Student: Which surface of the target, AP-4-A phosphorylase from Planctomycetota, does this 65-residue minibinder cover?

The target sequence is: MATDPLWAPWRLEYIKDPDRPKQPKNAGCFLCQYRDQPEKDREHFVFWRGEASFAVLNRFPYNNGHVLIAPLAHKGDITELNDEELLECQQELRVMTGLLREILNAQGFNIGLNLGEVAGAGLPGHLHWHLVPRWSGDSNFMTVIGDVNVIPQSLIALDELIRAKLNALT

The starting binder is: MQFFFADDDYIVMFSVLKDKDGEDEYKMNTFKRNGELIPPEDLDEEVYQRLFKKGLEIYEEEKNR

Modelled complex:
């Protein structure tokens, strides 16, 4: 089978379990795996951890600077979040929106959730906000999915820059 | 296409845009490792040319993948 340019490793892990068997609630959840391995945060691009949530660079972005913000707890529906989880995720979205605007000169953002498989969630058991930078008049950044390749040195450098900027805020 | 790379004391954002005729147009933003943006007029010309050349090389390699 030819490789699909929209291919994502976390979607592959989910697809490998297409039936609804009784399995551990967080089996195959890359966000839980990242959460539980803080010693690998540099490798996983987890650049921030809070009291109830954490932030990670999407390794297979549609746009440069695509950030995921998720509760630490393995919860798939926004109605399952407590107030601390919900508030902290929103606070981090606010911080990262300002930071990415400064770093990337982003002119706008898409911020949102896909809840459930029908809504297009690639990991329906562990919800995560997408924060996606946008530029007007440059459709190549927004629509050229087939040309978007993972450039490891780019993610490493961006991770370093984000961390430097976050440290300056504290 | 937009990507980052690190070189010596710098982190660079290299952007490839389209001009009105559909030709590639390049833009480079340079940061210190501490995250401070360096205005283009503050970059030494030799440093600017080295960083730009590296950015272009990465773009050409990834464009052909």
């Amino acid at each position: 089978m030819a490789t699909d340019p929209l291919w994502a490793p976390w979607r592959l892990e989910y697809i490998k379990d297409p039936d609804r068997p009784k399995q551990p609630k967080n089996a195959g959840c890359f966000l839980c795996q990242y959460r539980d391995q803080p010693e690998k945060d540099r490798e996983h691009f987890v650049f921030w951890r809070g009291e109830a949530s954490f932030a990670v660079l999407n390794r297979f972005p549609y746009n440069n600077g695509h950030v995921l913000i998720a509760p630490l707890a393995h919860k798939g529906d926004i109605t399952e979040l407590n107030d601390e989880e919900l508030l902290e995720c929103q606070q981090e979205l606010r911080v990262m929106t300002g930071l990415l605007r400064e770093i990337l000169n982003a002119q706008g953002f898409n911020i949102g959730l896909n809840l459930g498989e029908v809504a297009g969630a690639g990991l329906p058991g562990h919800l995560h906000w997408h924060l996606v930078p946008r530029w007007s008049g440059d459709s190549n950044f927004m629509t050229v999915i087939g040309d978007v390749n993972v450039i490891p040195q780019s993610l490493i450098a961006l991770d370093e820059l984000i961390r430097a900027k976050l440290n300056a805020l504290t | 296409m937009q990507f980052f790379f690190a070189d010596d004391d710098y982190i660079v954002m290299f952007s490839v845009l389209k001009d009105k005729d559909g030709e590639d147009e390049y833009k480079m933003n340079t940061f210190k490792r501490n995250g401070e943006l360096i205005p283009p007029e503050d970059l030494d010309e030799e440093v600017y040319q080295r960083l730009f050349k590296k950015g272009l090389e990465i773009y050409e390699e990834e464009k052909n993948r």

Tutor: It covers a largely hydrophobic, helical patch formed by the target's Ile103, Leu104, Ala157, Leu158 and Leu161, along with the charged Glu160 and Lys165 and nearby loops bearing Asn64 and Ile151. The binder meets it mainly with three strands. Every structure here is a computed model of the two proteins together, and every outcome is a prediction drawn from such models, not a measurement.

Student: What happens in the first round, with Gly35Gln + Ile58Thr?

Tutor: The variant is much less likely to bind, by the model. In the starting binder, the backbone of loop residue Gly35 hydrogen-bonds to the target's Lys165, while Ile58, in the helix, grazes the target's Gln153. The variant has no reliable placement. The loop may need glycine's backbone freedom, but either mutation could be responsible. The start remains the current lead.

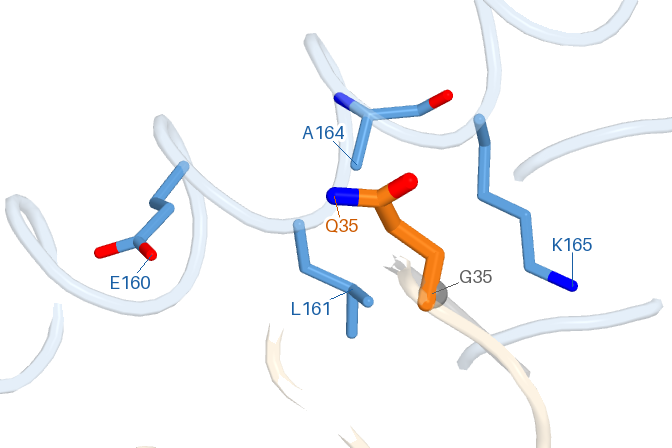
Gly35Gln is overlaid on the earlier pose, with the old residue gray, the new one orange, and target Glu160, Leu161, Ala164 and Lys165 blue. Here and below, any dashes link polar atoms that lie close in one sampled model; some don't hold up in repeat predictions, and the text doesn't count them.

Student: How about Phe3Trp + Asn29Leu?

Tutor: The model makes this less likely to bind than the current lead. The binder's Phe3, on the first strand, rests against target Ile151, and its Asn29, on the third, brushes target Asn105. The new arrangement is uncertain, so crowding by tryptophan and the loss of a polar group are only possible explanations.

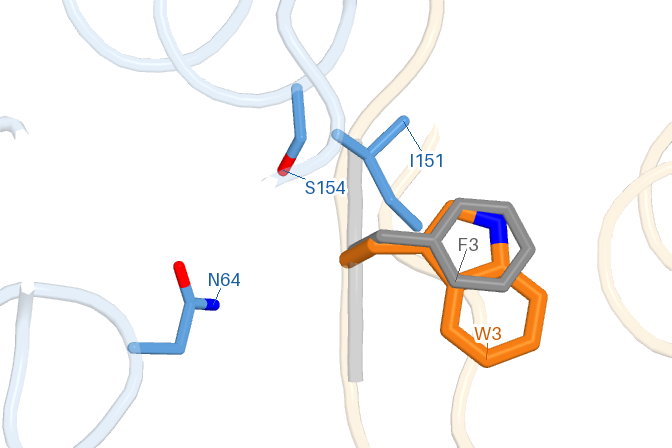
Phe3Trp is shown with target Asn64, Ile151 and Ser154.

Student: And Met13Ile + Arg33Asn?

Tutor: Binding is predicted to be far less likely. The binder's Met13, on the second strand, lies against target Leu104, and its loop residue Arg33 forms a salt bridge with target Glu160. No dependable complex emerges afterward. Asparagine is short and neutral and cannot supply that salt bridge, which plausibly contributes.

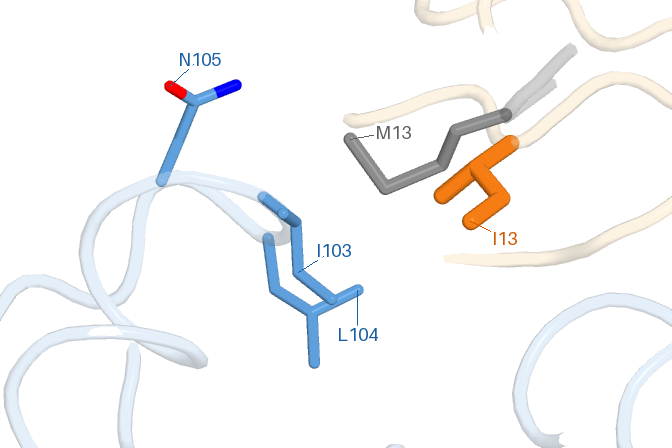
Met13Ile appears beside target Ile103, Leu104 and Asn105.

Student: What does Ala6Gly + Arg33Trp do?

Tutor: It leaves the design much less likely to bind, by the model. Binder Ala6 only skims target Ala157, whereas Arg33 pairs with the target's Glu160. The new contacts cannot be read with confidence. Tryptophan removes the positive charge and glycine tends to destabilize strands, so both could hurt.

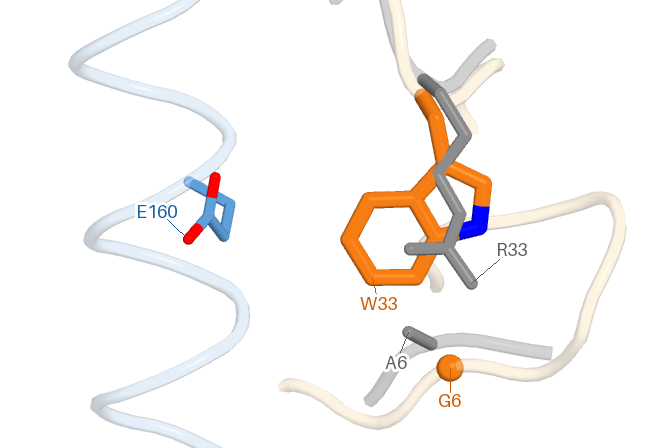
Arg33Trp and Ala6Gly are drawn with target Glu160.

Student: What comes of Ala6Ser + Phe52Leu?

Tutor: By the model, it is about as likely to bind as the current lead, which stays in place. Binder Ser6 keeps a faint touch on target Ala157 and adds one on Glu160, and the binder's Ile11 now meets that same alanine. Helix position 52 has no lasting target contact with either side chain. Such modest changes fit the unchanged outlook.

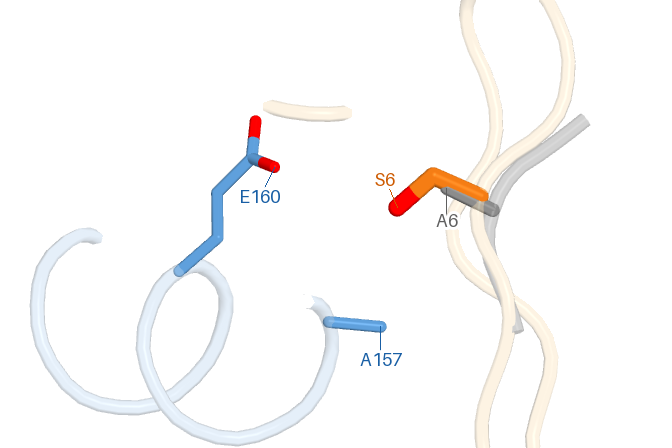
Ala6Ser is shown near target Ala157 and Glu160.

Student: How does Phe3Arg + Arg65Leu fare?

Tutor: It is less likely to bind, according to the model. The binder gives up the ring that lies on target Ile151, and also its terminal arginine, which scarcely reaches target Asn149. The variant's position is unresolved, but a charged side chain is probably a poorer partner for isoleucine than phenylalanine is.

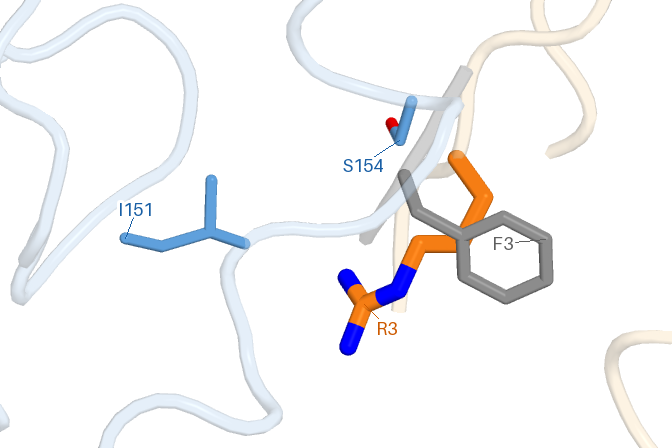
Phe3Arg appears with target Ile151 and Ser154.

Student: What about the round with Gln2Met + Asp21Asn?

Tutor: This design is more likely to bind, by the model, and becomes the current lead. On the binder's first strand, Gln2 hydrogen-bonds to target Asn64 and leans on Phe141. Met2 has a backbone hydrogen bond to Asn64 and nestles against the target's Asn64, Leu104 and Trp135. Elsewhere, binder Ile11 gains contact with target Ala157, while Arg33 loses its packing against target Glu160.

Loop position 21 makes no steady contact before or after. A flexible, nonpolar methionine reaching hydrophobic neighbors is therefore the more natural explanation, though the mutations are not separated. Both carry forward.

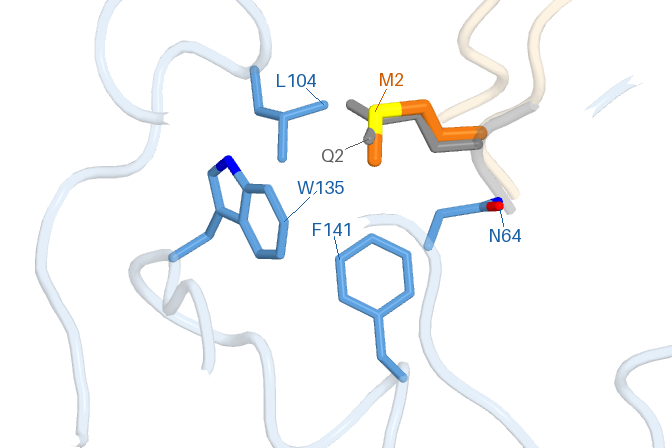
Gln2Met is shown among target Asn64, Leu104, Trp135 and Phe141.

Student: What follows from Ala6Leu + Asp8Glu?

Tutor: Binding becomes more likely in the model, and both mutations join the current lead. Where binder Ala6 hardly reaches target Ala157, Leu6 sits against both Ala157 and Glu160. The binder's Arg33 also regains its packing on that glutamate. Loop position 8 has no stable contact either way. The longer leucine may fill space beside the target helix, although Glu8 could contribute indirectly.

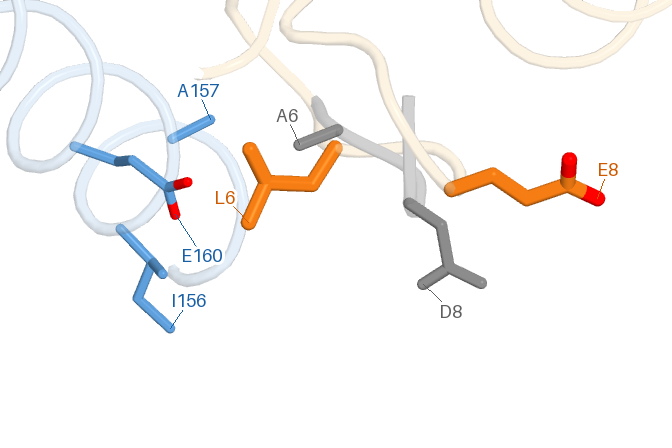
Ala6Leu and Asp8Glu are drawn with target Ile156, Ala157 and Glu160.

Student: And Phe4Thr + Gly35Trp?

Tutor: The model finds that far less likely to bind. Phe4, on the binder's first strand, sits among the target's Ile103, Leu104, Ser154, Ala157, Leu158 and Leu161, with a backbone hydrogen bond to Ser154. The variant cannot be placed reliably. Threonine is probably too small and polar for this hollow, and tryptophan may also disturb the loop by target Lys165.

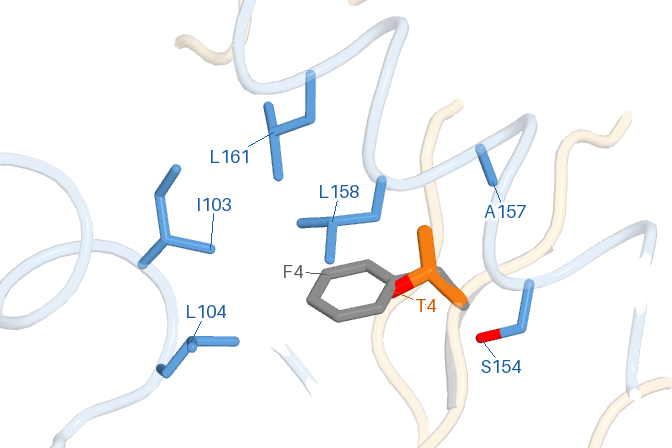
Phe4Thr is overlaid on the earlier pose amid target Ile103, Leu104, Ser154, Ala157, Leu158 and Leu161.

Student: Where does Ile11Phe + Asn29Ser leave the design?

Tutor: Much less likely to bind, by the model. Ile11, on the binder's second strand, contacts target Ala157, Glu160 and Leu161; Phe11 keeps the latter pair but loses Ala157. Binder Ser29 drops the light touch on target Asn105, and Arg33 loses its packing against Glu160, although binder Phe31 picks up target Ile103. The ring may fit this helix face poorly, but these shifts do not fully explain so large a decline.

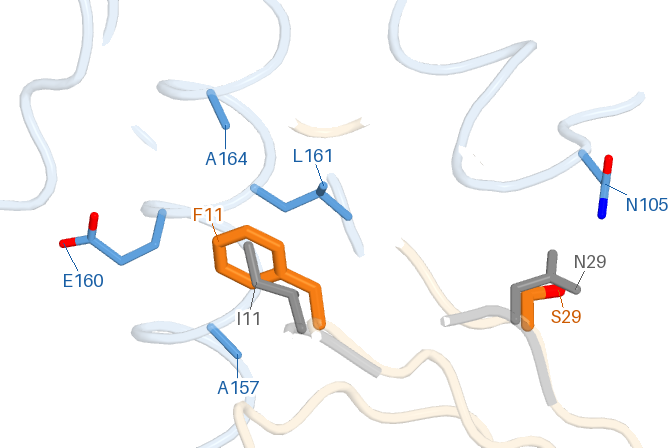
Ile11Phe and Asn29Ser appear with target Asn105, Ala157, Glu160, Leu161 and Ala164.

Student: What is the result for Asn29Glu + Gly35Ile?

Tutor: The predicted chance of binding falls sharply. In the current lead, these positions offer a glancing contact with target Asn105 and a backbone hydrogen bond to target Lys165; the variant gives no trustworthy geometry. Branched isoleucine may resist a loop shape that glycine allows, though the added negative charge is another suspect.

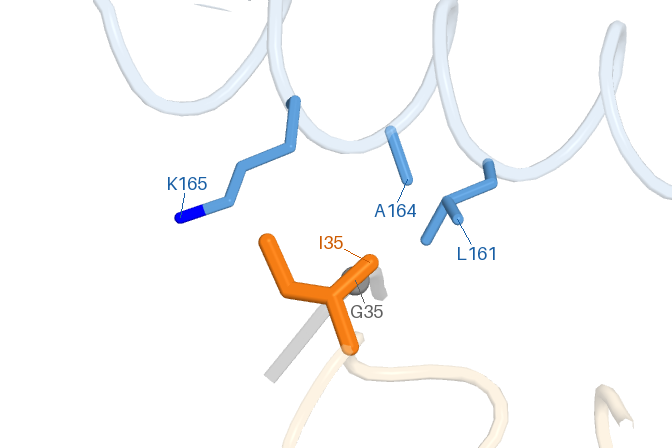
Gly35Ile is shown beside target Leu161, Ala164 and Lys165.

Student: How does Met13Ile + Ile58Leu compare?

Tutor: It is far less likely to bind, the model says. Beforehand, binder Met13 touches target Leu104 and Ile58 just reaches target Gln153; afterward, the docking is uncertain. Both mutations keep a hydrophobic side chain, which suggests that shape matters. Met13Ile has now appeared in two steep declines, but never alone.

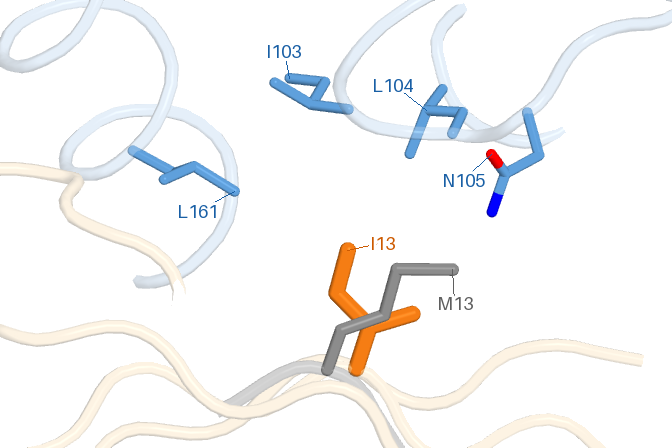
Met13Ile is drawn with target Ile103, Leu104, Asn105 and Leu161.

Student: What about Ser15Ile + Phe31Trp?

Tutor: The pair makes binding more likely, by the model, and is carried into the current lead. On the binder's third strand, Phe31 contacts target Leu161, while Trp31 spans both Leu161 and Ile103. The broader ring plausibly covers more of the hydrophobic patch. Binder position 15 has no persistent target contact in either form, but isoleucine favors strands and might steady the second one.

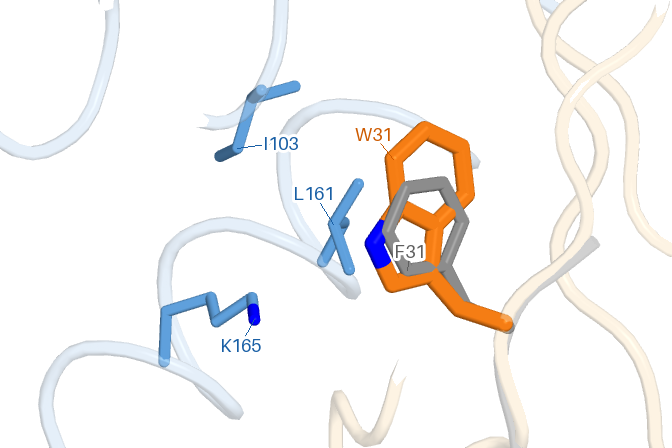
Phe31Trp appears near target Ile103, Leu161 and Lys165.

Student: What happens with Met2Gln + Leu6Ser?

Tutor: The design becomes much less likely to bind in the model. Binder Met2 touches target Asn64, Leu104 and Phe141 in the current lead, but Gln2 keeps only Asn64, with a hydrogen bond. Binder Ser6 trades leucine's packing against target Ala157 and Glu160 for a hydrogen bond to Glu160. Taken together, polar contacts seem a poor substitute for nonpolar coverage here.

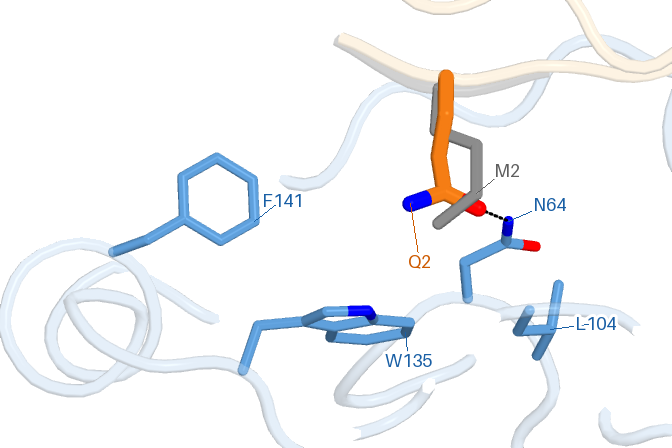
Met2Gln is shown with target Asn64, Leu104, Trp135 and Phe141.

Student: And the round with Phe3Met + Phe4Asp?

Tutor: By the model, it is far less likely to bind. The binder loses both the ring on target Ile151 and the ring in the hollow around target Leu104 and Leu158, and no convincing complex results. Burying aspartate's charge among nonpolar residues would be costly, so I suspect that mutation most.

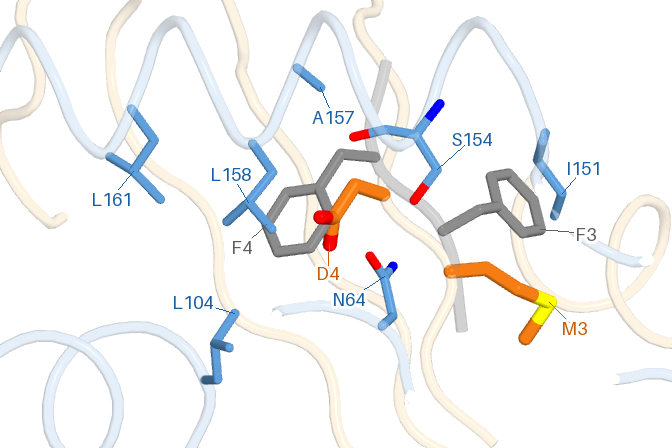
Phe4Asp and Phe3Met are drawn with target residues including Leu104, Ile151, Ser154 and Leu158.

Student: How does Phe4Ala + Asn34Gly turn out?

Tutor: Binding is much less likely, according to the model. Binder Ala4 retains the backbone hydrogen bond to target Ser154, but its packing shrinks to Ala157 alone, and binder Ile11 loses its own contact with that residue. Loop position 34 grazes target Ala164 before and after. This suggests that the backbone bond cannot make up for an emptied hollow.

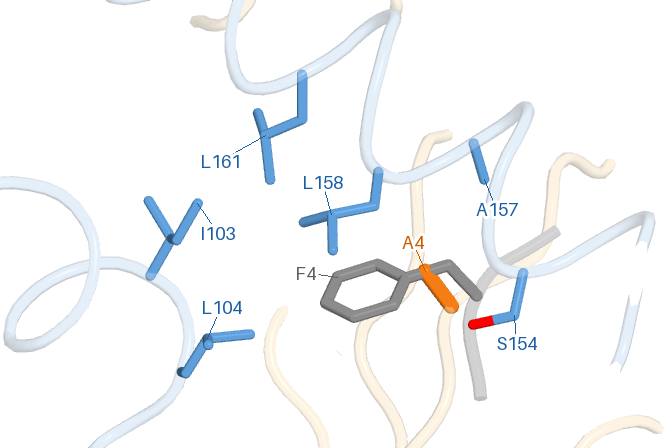
Phe4Ala appears amid target Ile103, Leu104, Ser154, Ala157, Leu158 and Leu161.

Student: What does Trp31Tyr + Glu62Val give?

Tutor: A design less likely to bind, by the model. Binder Tyr31 keeps target Leu161 but exchanges Ile103 for Lys165. In the binder's helix, Val62 keeps glutamate's contact with target Ile151 and adds Val150. The binder's Met1 and Arg65 also gain target Val144 and Val150, respectively. These additions apparently fail to offset the loss of tryptophan's coverage, of the glutamate, or of both.

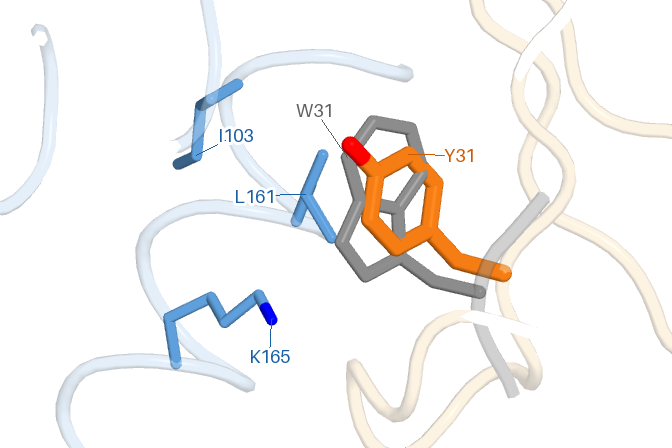
Trp31Tyr is shown beside target Ile103, Leu161 and Lys165.

Student: What about Phe4Ile + Arg33Gln?

Tutor: The model judges it far less likely to bind. The binder's ring in the hollow and its charged partner for target Glu160 are both replaced, and the resulting pose is doubtful. Isoleucine is hydrophobic but may lack phenylalanine's reach, while neutral glutamine cannot form a salt bridge. Their shares cannot be separated.

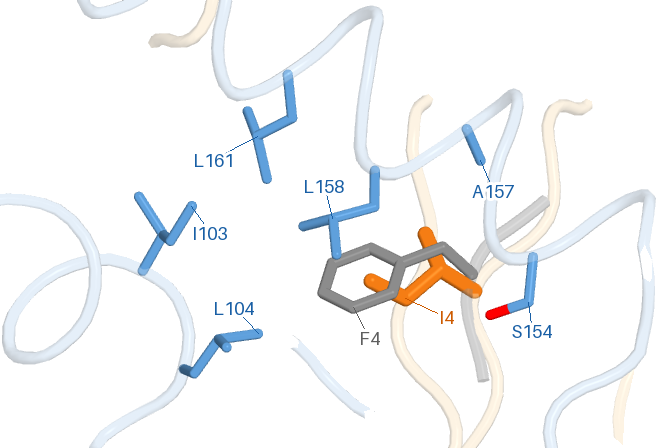
Phe4Ile is drawn among target Ile103, Leu104, Ser154, Ala157, Leu158 and Leu161.

Student: Which design comes out best overall?

Tutor: The current lead, carrying Gln2Met + Ala6Leu + Asp8Glu + Ser15Ile + Asp21Asn + Phe31Trp. By the model, it is much more likely to bind than the start, and its interface is predicted with confidence.

Its sequence is: MMFFFLDEDYIVMFIVLKDKNGEDEYKMNTWKRNGELIPPEDLDEEVYQRLFKKGLEIYEEEKNR

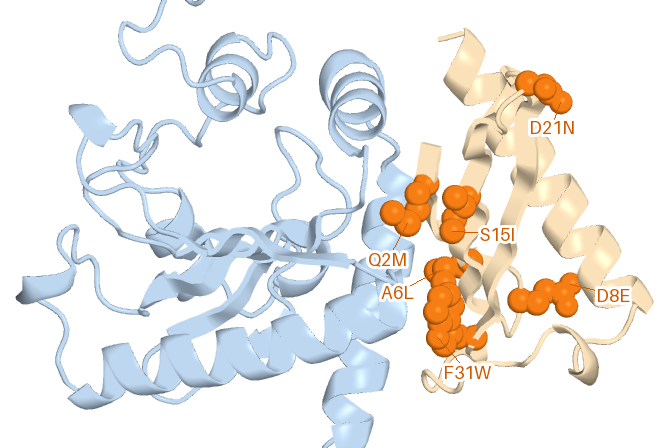
The whole final complex shows the target in pale blue and the binder in pale orange, with side chains that differ from the start as orange spheres.

Student: So what does this target want from a binder?

Tutor: The predictions favor well-fitted nonpolar side chains on the binder's strands, centered on Phe4 in the target's hydrophobic hollow. Around it, they favor flexible Met2 by target Leu104 and Phe141, aromatic Phe3 on target Ile151, aliphatic Leu6 and Ile11 by target Ala157, and broad Trp31 across target Ile103 and Leu161. In the binder's loop, they favor positive Arg33 opposite target Glu160 and Gly35 beside target Lys165.

They disfavor shrinking or charging binder position 4, making positions 2 and 6 polar together, neutralizing position 33, and adding a side chain at 35. Even hydrophobic replacements, such as Phe11 or Ile13, appear in poorer designs. Because the mutations come in pairs, each of these single-position preferences remains an inference.